# Side-chain swaps in a minibinder against an IPT/TIG domain-containing protein

The target is an IPT/TIG domain-containing protein from a Deltaproteobacteria bacterium.

Target sequence: MIRAGVSAMLGIASVTLASCTDDGGPRLHAATPASSVAGGMTVLTGTRLCGESGNCATAGGAVRIGLDDAVQANITMYSDTSAEIRIPTVTPVGPTSIVLTVNEKASNTLAFEILPP

Starting binder: SLYRRLYRRKRRLTRRLQRLQQQAQRLEERGDPRSRRYRREYRRLYREFNRTYRLKRRTYYRMRRLAQ

Predicted starting complex, target first:
């Protein structure tokens, strides 16, 4: 049934709180507003959104919405601490998630909601 | 295997979603949103995208269940 690894892993679980360091990847803190209709706009705030270099002109960040990164949003304003995005009009209504990827590193998953029109 | 077949299906659905989104983007760039043609084509793309998204979601969760 349960392998012996459960007891050995309890100490490791405690260490994970001390080991929550990003590998230089981006982090999303909030979307303002936290909900929008498809076709609307929101501003993502965070850190390292343009990557370790912070050079937003060459960073090539991508924002994706939904399960398994199914919908790509357009970034309309982009800095290392904020990204304004336009939500594609095809985006399904309902609770969803947003991830930003830059330099092949993905952010945390940020909760968001697509409102009915 | 079942898992590999589901993986290939998910990949096909992902490519279809990408094509549908590209079509919607081109419609938005070229079209007149007040025109009847634009509204009809937009509704078609929206329905097809959402249907395809739901199929991908189902496939994704079946794969997760098999991987547990």
């Amino acid at each position: 049934m349960i392998r012996a690894g459960v007891s050995a892993m309890l100490g490791i679980a405690s260490v994970t709180l001390a080991s929550c360091t990003d590998d230089g990847g981006p982090r999303l803190h909030a979307a303002t507003p936290a909900s929008s209709v498809a076709g609307g706009m929101t501003v993502l705030t965070g850190t390292r959104l343009c990557g370790e270099s912070g050079n937003c002109a060459t960073a090539g960040g991508a924002v994706r919405i939904g399960l398994d990164d199914a919908v790509q949003a357009n970034i309309t304003m982009y800095s290392d601490t904020s990204a304004e995005i336009r939500i594609p009009t095809v985006t399904p209504v309902g609770p969803t998630s947003i991830v930003l990827t830059v330099n092949e590193k993905a952010s945390n998953t940020l909760a968001f909601e697509i409102l009915p029109p | 295997s079942l898992y590999r077949r589901l993986y290939r299906r998910k990949r096909r659905l992902t490519r279809r979603l990408q094509r549908l989104q590209q079509q919607a983007q081109r419609l938005e760039e070229r079209g007149d949103p007040r025109s009847r043609r634009y509204r009809r084509e937009y509704r078609r793309l929206y329905r097809e995208f959402n249907r395809t998204y739901r199929l991908k979601r189902r496939t994704y969760y079946r794969m997760r269940r098999l991987a547990q």

Every structure and outcome here is a computational prediction, and none has been tested at the bench.

## Tyr61Leu

Tyr61, on the binder's second helix, packs against Leu67 in a target loop. Replacing it with leucine is predicted to destabilize the complex severely, leaving no reliable binding pose. Leucine is still hydrophobic, but it is shorter and lacks a flat ring, so it may cover the target's Leu67 less well.

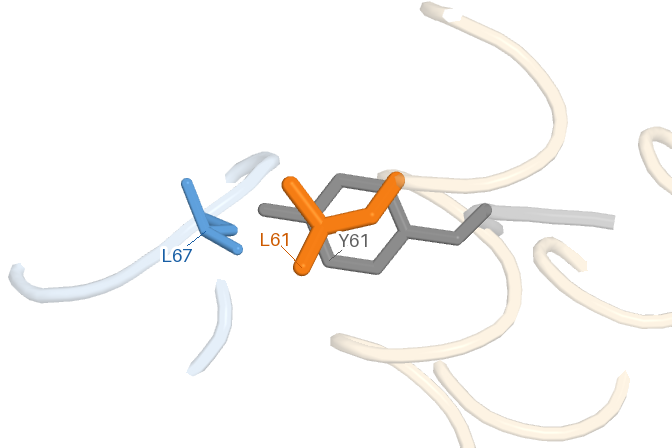
Tyr61Leu beside the target's Leu67, with the old side chain gray, the new one orange and the target's residues blue. Dashes in these pictures mark polar contacts in a single prediction; the description keeps to bonds found in a majority of the models.

## Thr59Ala

Back in the starting binder, Thr59 sits on the second helix and has no steady contact with the target. The prediction for alanine is a large destabilization, with the binder no longer confidently placed. Alanine normally suits a helix well, and the contacts do not explain this result.

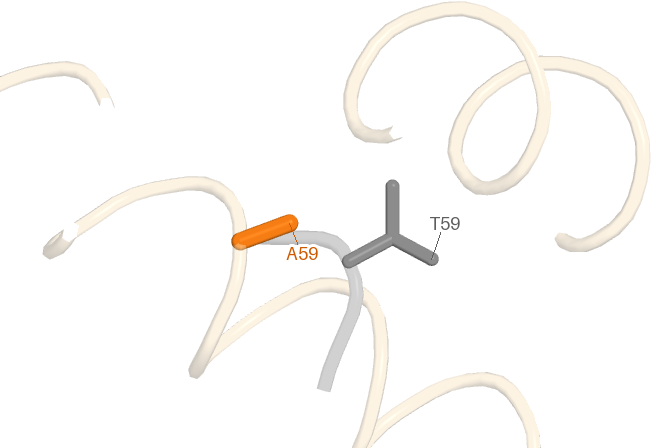
Thr59Ala overlaid on the earlier design's pose, with no target residue near enough to draw.

## Tyr60Arg + Tyr61His

The binder's Tyr60 packs against the target's Leu67 and Asp68, and its neighbor Tyr61 also rests on Leu67. Together, these swaps are predicted to destabilize the complex greatly, and no dependable pose emerges. Arginine might look like a partner for an aspartate, but both replacements are more polar and probably make a poorer cover for the leucine. Their separate effects are unknown.

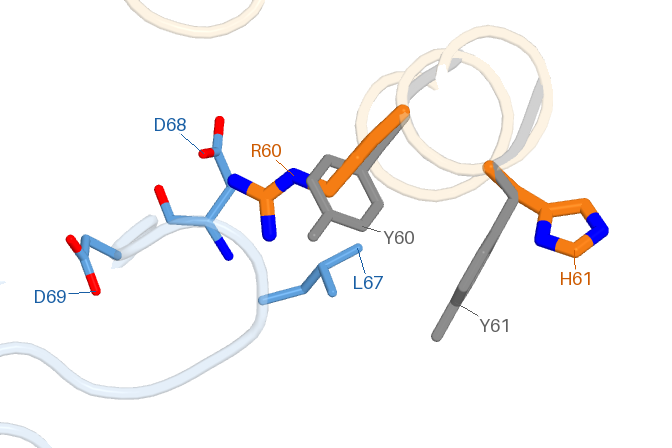
Tyr60Arg + Tyr61His overlaid on the earlier design's pose, near the target's Leu67, Asp68 and Asp69.

## Lys10Tyr

From the binder's first helix, Lys10 forms a salt bridge with the target's Asp68. Tyrosine here is predicted to be strongly destabilizing, and the binding mode becomes uncertain. The likely cost is the positive charge, since a neutral ring cannot replace an ion pair.

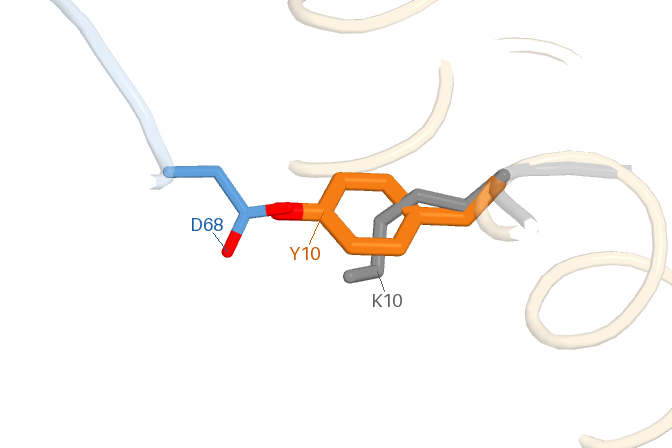
Lys10Tyr overlaid on the earlier design's pose, next to the target's Asp68.

## Ala24Gln

Ala24, on the binder's first helix, only grazes the target's Val90. The swap to glutamine is predicted to destabilize the complex, though less drastically than the previous swaps.

Gln24 packs on Val90 and hydrogen bonds to the target's Thr89, while the binder's Tyr42 loses its hydrogen bond to the Thr89 backbone. The longer side chain may disturb how its neighbors meet this loop, so new contacts need not add up to a better design. The starting binder remains the best design so far.

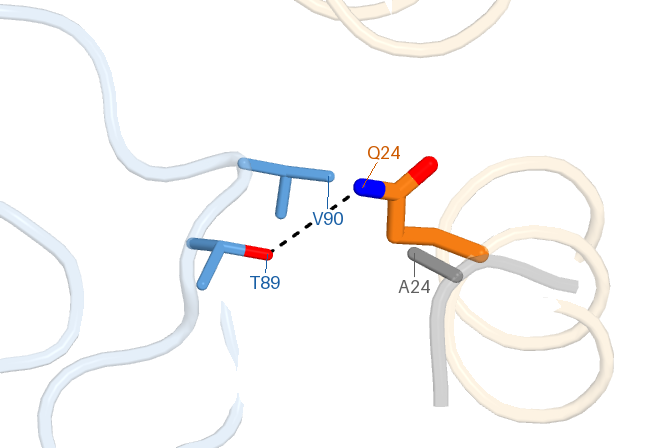
Ala24Gln with the target's Thr89 and Val90.

## Asn50Arg + Lys56Tyr

Both positions are on the binder's second helix. Asn50 hydrogen bonds to the backbone of the target's Val90 and packs on Pro92. Lys56 lies against the target's Asp68, forming a salt bridge and a hydrogen bond to its backbone.

A major destabilization is predicted for the pair, with no trustworthy pose. Arginine may be too long for the asparagine's backbone contact, and tyrosine gives up a charge pair, but this design cannot apportion the loss.

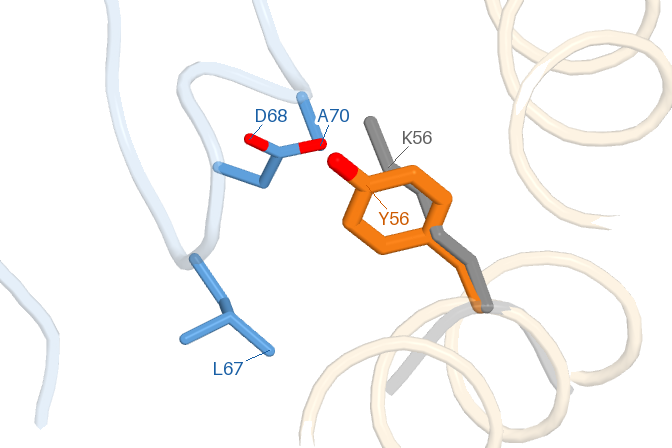
Lys56Tyr overlaid on the earlier design's pose, with the target's Leu67, Asp68 and Ala70.

## Tyr42Phe

Tyr42, on the binder's second helix, packs on the target's Thr89 and hydrogen bonds to its backbone. Phenylalanine, which removes just the hydroxyl, is predicted to stabilize the complex.

The hydrogen bond is gone, but the ring still packs on Thr89 and now also meets the target's Val90. A hydroxyl must shed water to enter an interface, and this one may not have repaid that cost. It also suggests that the lost bond alone does not explain the Ala24Gln result. Tyr42Phe is carried forward in the best design so far.

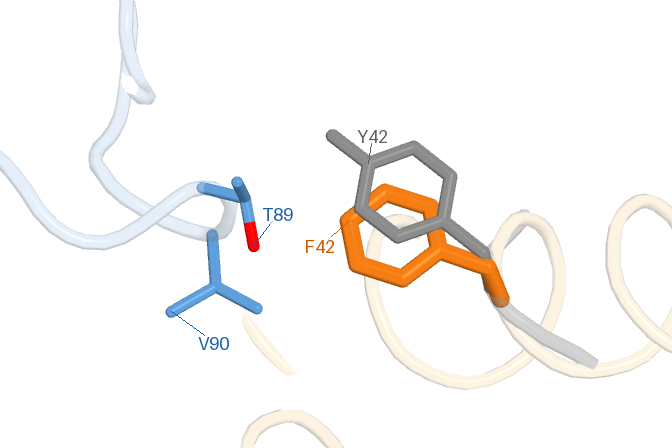
Tyr42Phe against the target's Thr89 and Val90.

## Phe42Val

The binder's new Phe42 rests on the target's Thr89 and Val90. With valine in its place, the complex is predicted to be far less stable and has no well-defined pose. Hydrophobicity alone is apparently not enough: valine probably cannot reach as far as either aromatic ring, and its branching is less comfortable in a helix. Phe42 stays.

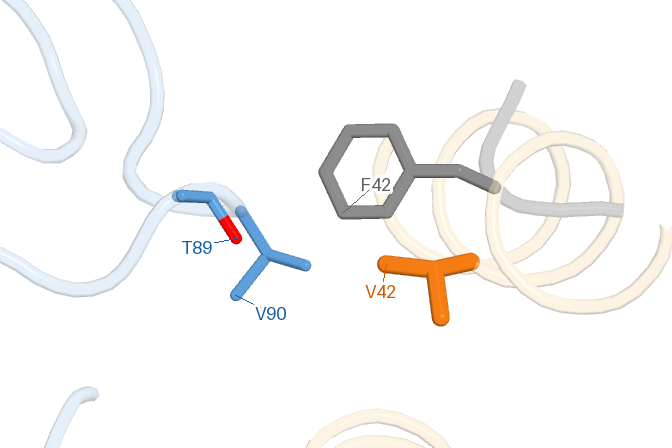
Phe42Val overlaid on the earlier design's pose, by the target's Thr89 and Val90.

## Lys56Tyr

In the best design so far, Lys56 packs against the target's Asp68 and forms a salt bridge with it. Tyrosine, this time as the only swap, is predicted to destabilize the complex sharply, and the binder cannot be placed with confidence.

This swap could therefore have been enough to account for the earlier result with Asn50Arg. The aspartate seems to need a flexible, positively charged partner here, even with the binder's Lys10 still present.

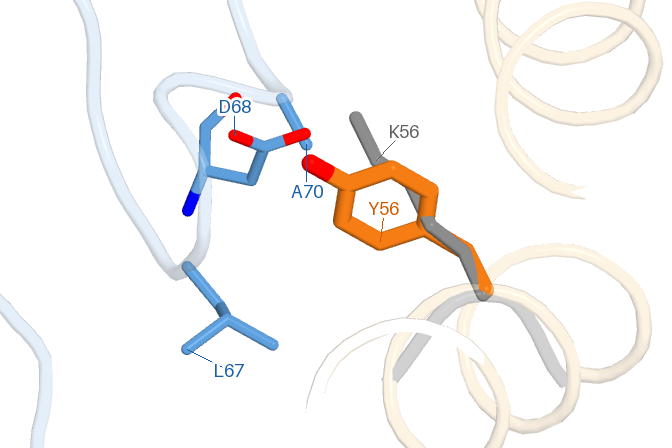
Lys56Tyr overlaid on the earlier design's pose, near the target's Leu67, Asp68 and Ala70.

## Gln25Asn + Glu28Pro

On the binder's first helix, Gln25 brushes Asn74 in a target strand. Glu28 packs on and hydrogen bonds to the target's Thr89, and in this background also forms a salt bridge with the target's Arg86.

The two swaps are predicted to cause a large loss of stability, leaving the pose unresolved. Proline is the natural suspect, since it removes the carboxylate and lacks the backbone NH that a helix relies on, but neither swap is tested alone.

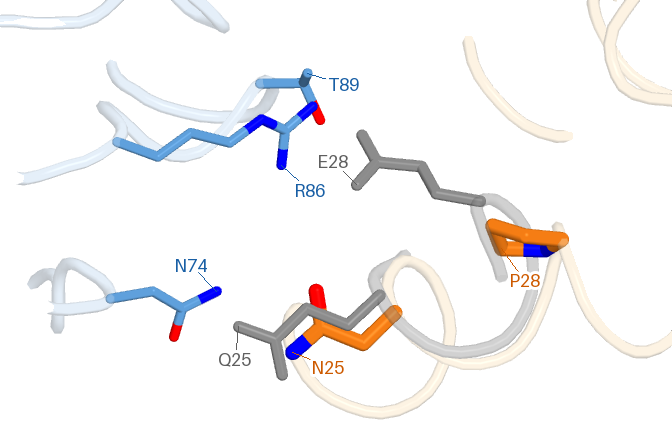
Gln25Asn + Glu28Pro overlaid on the earlier design's pose, with the target's Asn74, Arg86 and Thr89.

## Lys10Glu + Tyr53Trp

The binder's Lys10 pairs with the target's Asp68. Tyr53, on the second helix, bridges two target loops, packing on Ala70 and Pro92 and hydrogen bonding to the backbone of Leu67.

This combination is predicted to destabilize the complex heavily, and no convincing pose is found. Glutamate would put like charges together, while tryptophan adds bulk and drops the hydroxyl. Either could be responsible, although Lys10Tyr already suggests that the lysine matters.

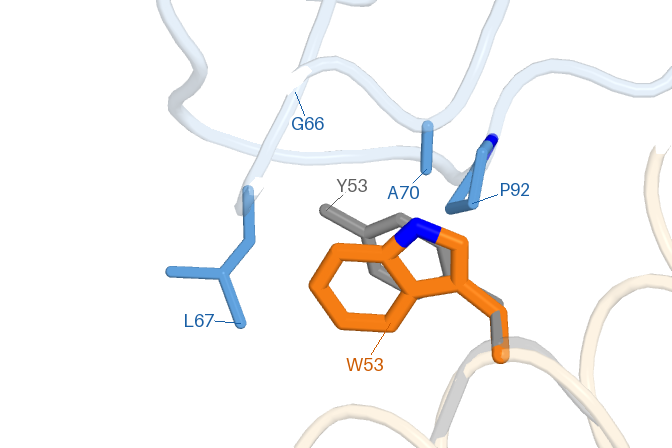
Tyr53Trp overlaid on the earlier design's pose, among the target's Gly66, Leu67, Ala70 and Pro92.

## Phe49Val + Lys56Trp

Phe49, on the binder's second helix, covers a hydrophobic patch made of the target's Val71, Val90 and Pro92, while Lys56 pairs with the target's Asp68. The predicted result is a much less stable complex without a settled pose. Valine would probably leave a gap over the patch, and tryptophan, like tyrosine, removes the charge at position 56. That second change alone might suffice, so the importance of Phe49 is not isolated.

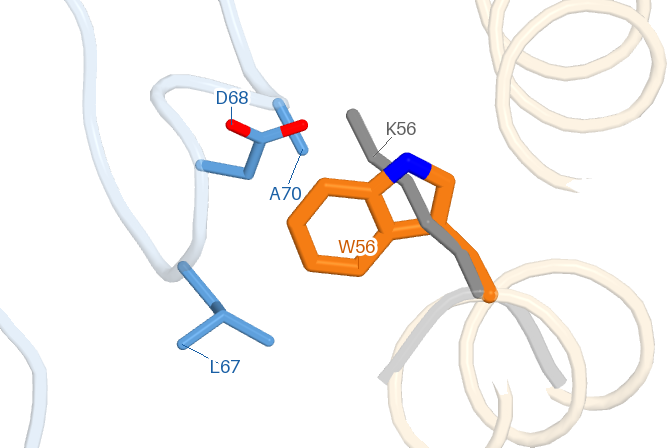
Lys56Trp overlaid on the earlier design's pose, beside the target's Leu67, Asp68 and Ala70.

## Arg57Gly

Arg57, on the binder's second helix, packs against the target's Leu67. Removing its side chain altogether is predicted to stabilize the complex.

Gly57 hardly touches Leu67, but the binder's Tyr53 now packs on that leucine. Glycine usually weakens a helix, so the gain may come from clearing a bulky, charged group away from a hydrophobic residue and letting the tyrosine settle closer. The best design so far now carries Tyr42Phe + Arg57Gly.

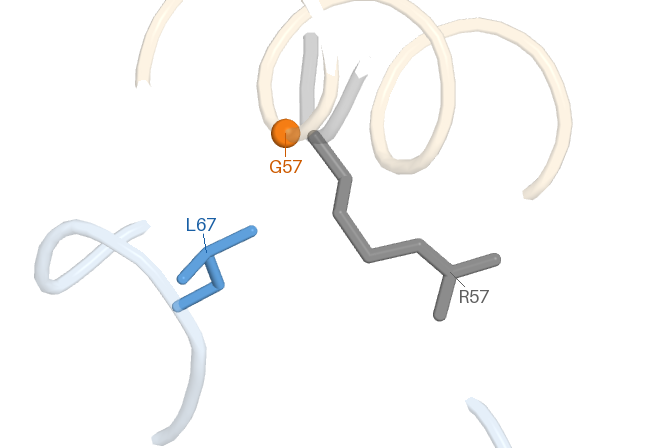
Arg57Gly next to the target's Leu67.

## Gln21Arg

Gln21, on the binder's first helix, hydrogen bonds to the backbone of Gln72 in a target strand and packs on the target's Pro88. Arginine is predicted to destabilize the complex drastically, with no credible pose remaining. A glutamine amide can both donate and accept hydrogen bonds, whereas arginine's side chain only donates and is longer and charged. It probably cannot make the same fit against the strand.

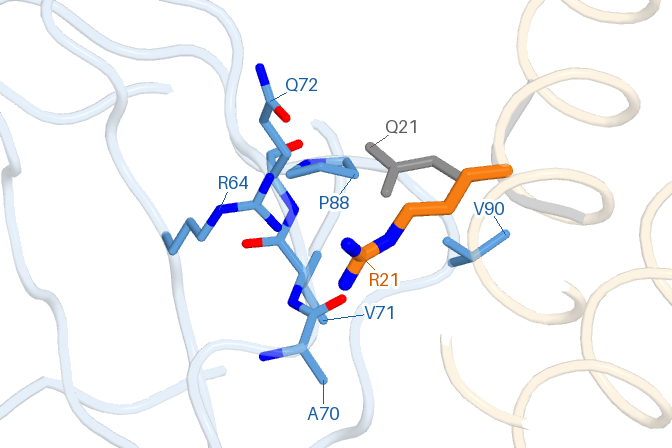
Gln21Arg overlaid on the earlier design's pose, with the target's Arg64, Ala70, Val71, Gln72, Pro88 and Val90.

## Arg9Tyr + Gln25Glu

In the best design so far, neither of these first-helix residues has a steady contact with the target. Swapping both is predicted to stabilize the complex.

Tyr9 still makes no lasting contact, and Glu25 only skims the target's Asn74. Elsewhere, the binder's Gln21 gains packing on the target's Val90, while Tyr53 loses its packing on the target's Leu67. Both swaps lower the binder's high positive charge, which might ease repulsion within its helices, but the contacts offer no clear explanation and neither swap can take the credit alone. Both are carried forward.

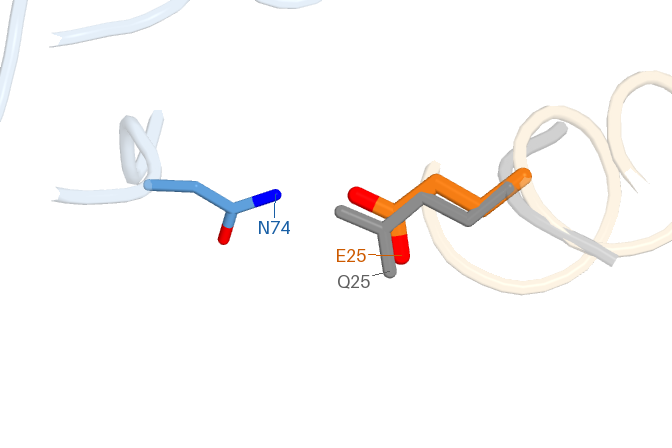
Gln25Glu near the target's Asn74.

## Arg11Gln + Asn50Gln

The binder's Arg11, on the first helix, has no steady target contact, while Asn50 hydrogen bonds to the backbone of the target's Val90 and packs on Pro92. The pair is predicted to be highly destabilizing, and the pose is no longer reliable. Glutamine keeps the amide at position 50, but its extra methylene may push that group past its backbone partner. A contribution from Arg11Gln cannot be excluded, given that Thr59Ala also lies away from the contacts.

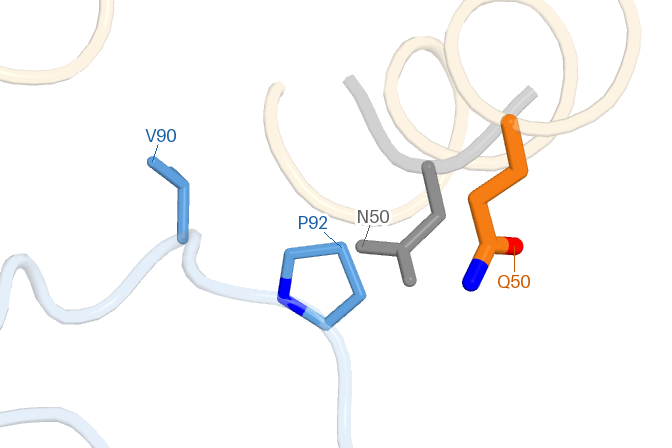
Asn50Gln overlaid on the earlier design's pose, with the target's Val90 and Pro92.

## The final design and what the target asks for

The best design overall carries Arg9Tyr + Gln25Glu + Tyr42Phe + Arg57Gly. It is predicted to form a much more stable complex than the starting binder, with a confidently modelled interface.

Final binder: SLYRRLYRYKRRLTRRLQRLQQQAERLEERGDPRSRRYRREFRRLYREFNRTYRLKGRTYYRMRRLAQ

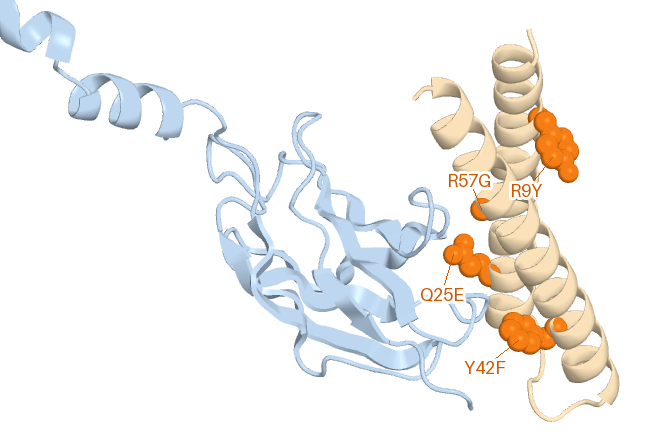
The final complex, with the target pale blue, the binder pale orange and the side chains that differ from the start as orange spheres.

Around the target's Leu67 and Asp68, the predictions favor lysines at binder positions 10 and 56 for the aspartate, and tyrosines at 60 and 61 over the leucine. Binder position 57 does better as glycine than as arginine, and Tyr53 links this loop to the target's Pro92.

Along the target's loop from Pro88 to Pro92, they favor aromatic packing from the binder's Phe42, Tyr46 and Phe49, with phenylalanine preferred at 42. The polar anchors are the binder's Gln21 to the target's Gln72 backbone, Asn50 to the Val90 backbone and Glu28 to Thr89. Tyr46 is never varied, and positions 28, 49, 50, 53 and 60 change only in pairs, so their requirements are less certain.

The predictions argue against removing either lysine's charge, trading interface rings for smaller aliphatic side chains, and placing longer residues at binder positions 21 and 24. Even positions with no steady target contact need checking, because swaps there accompany both gains and large losses in predicted stability.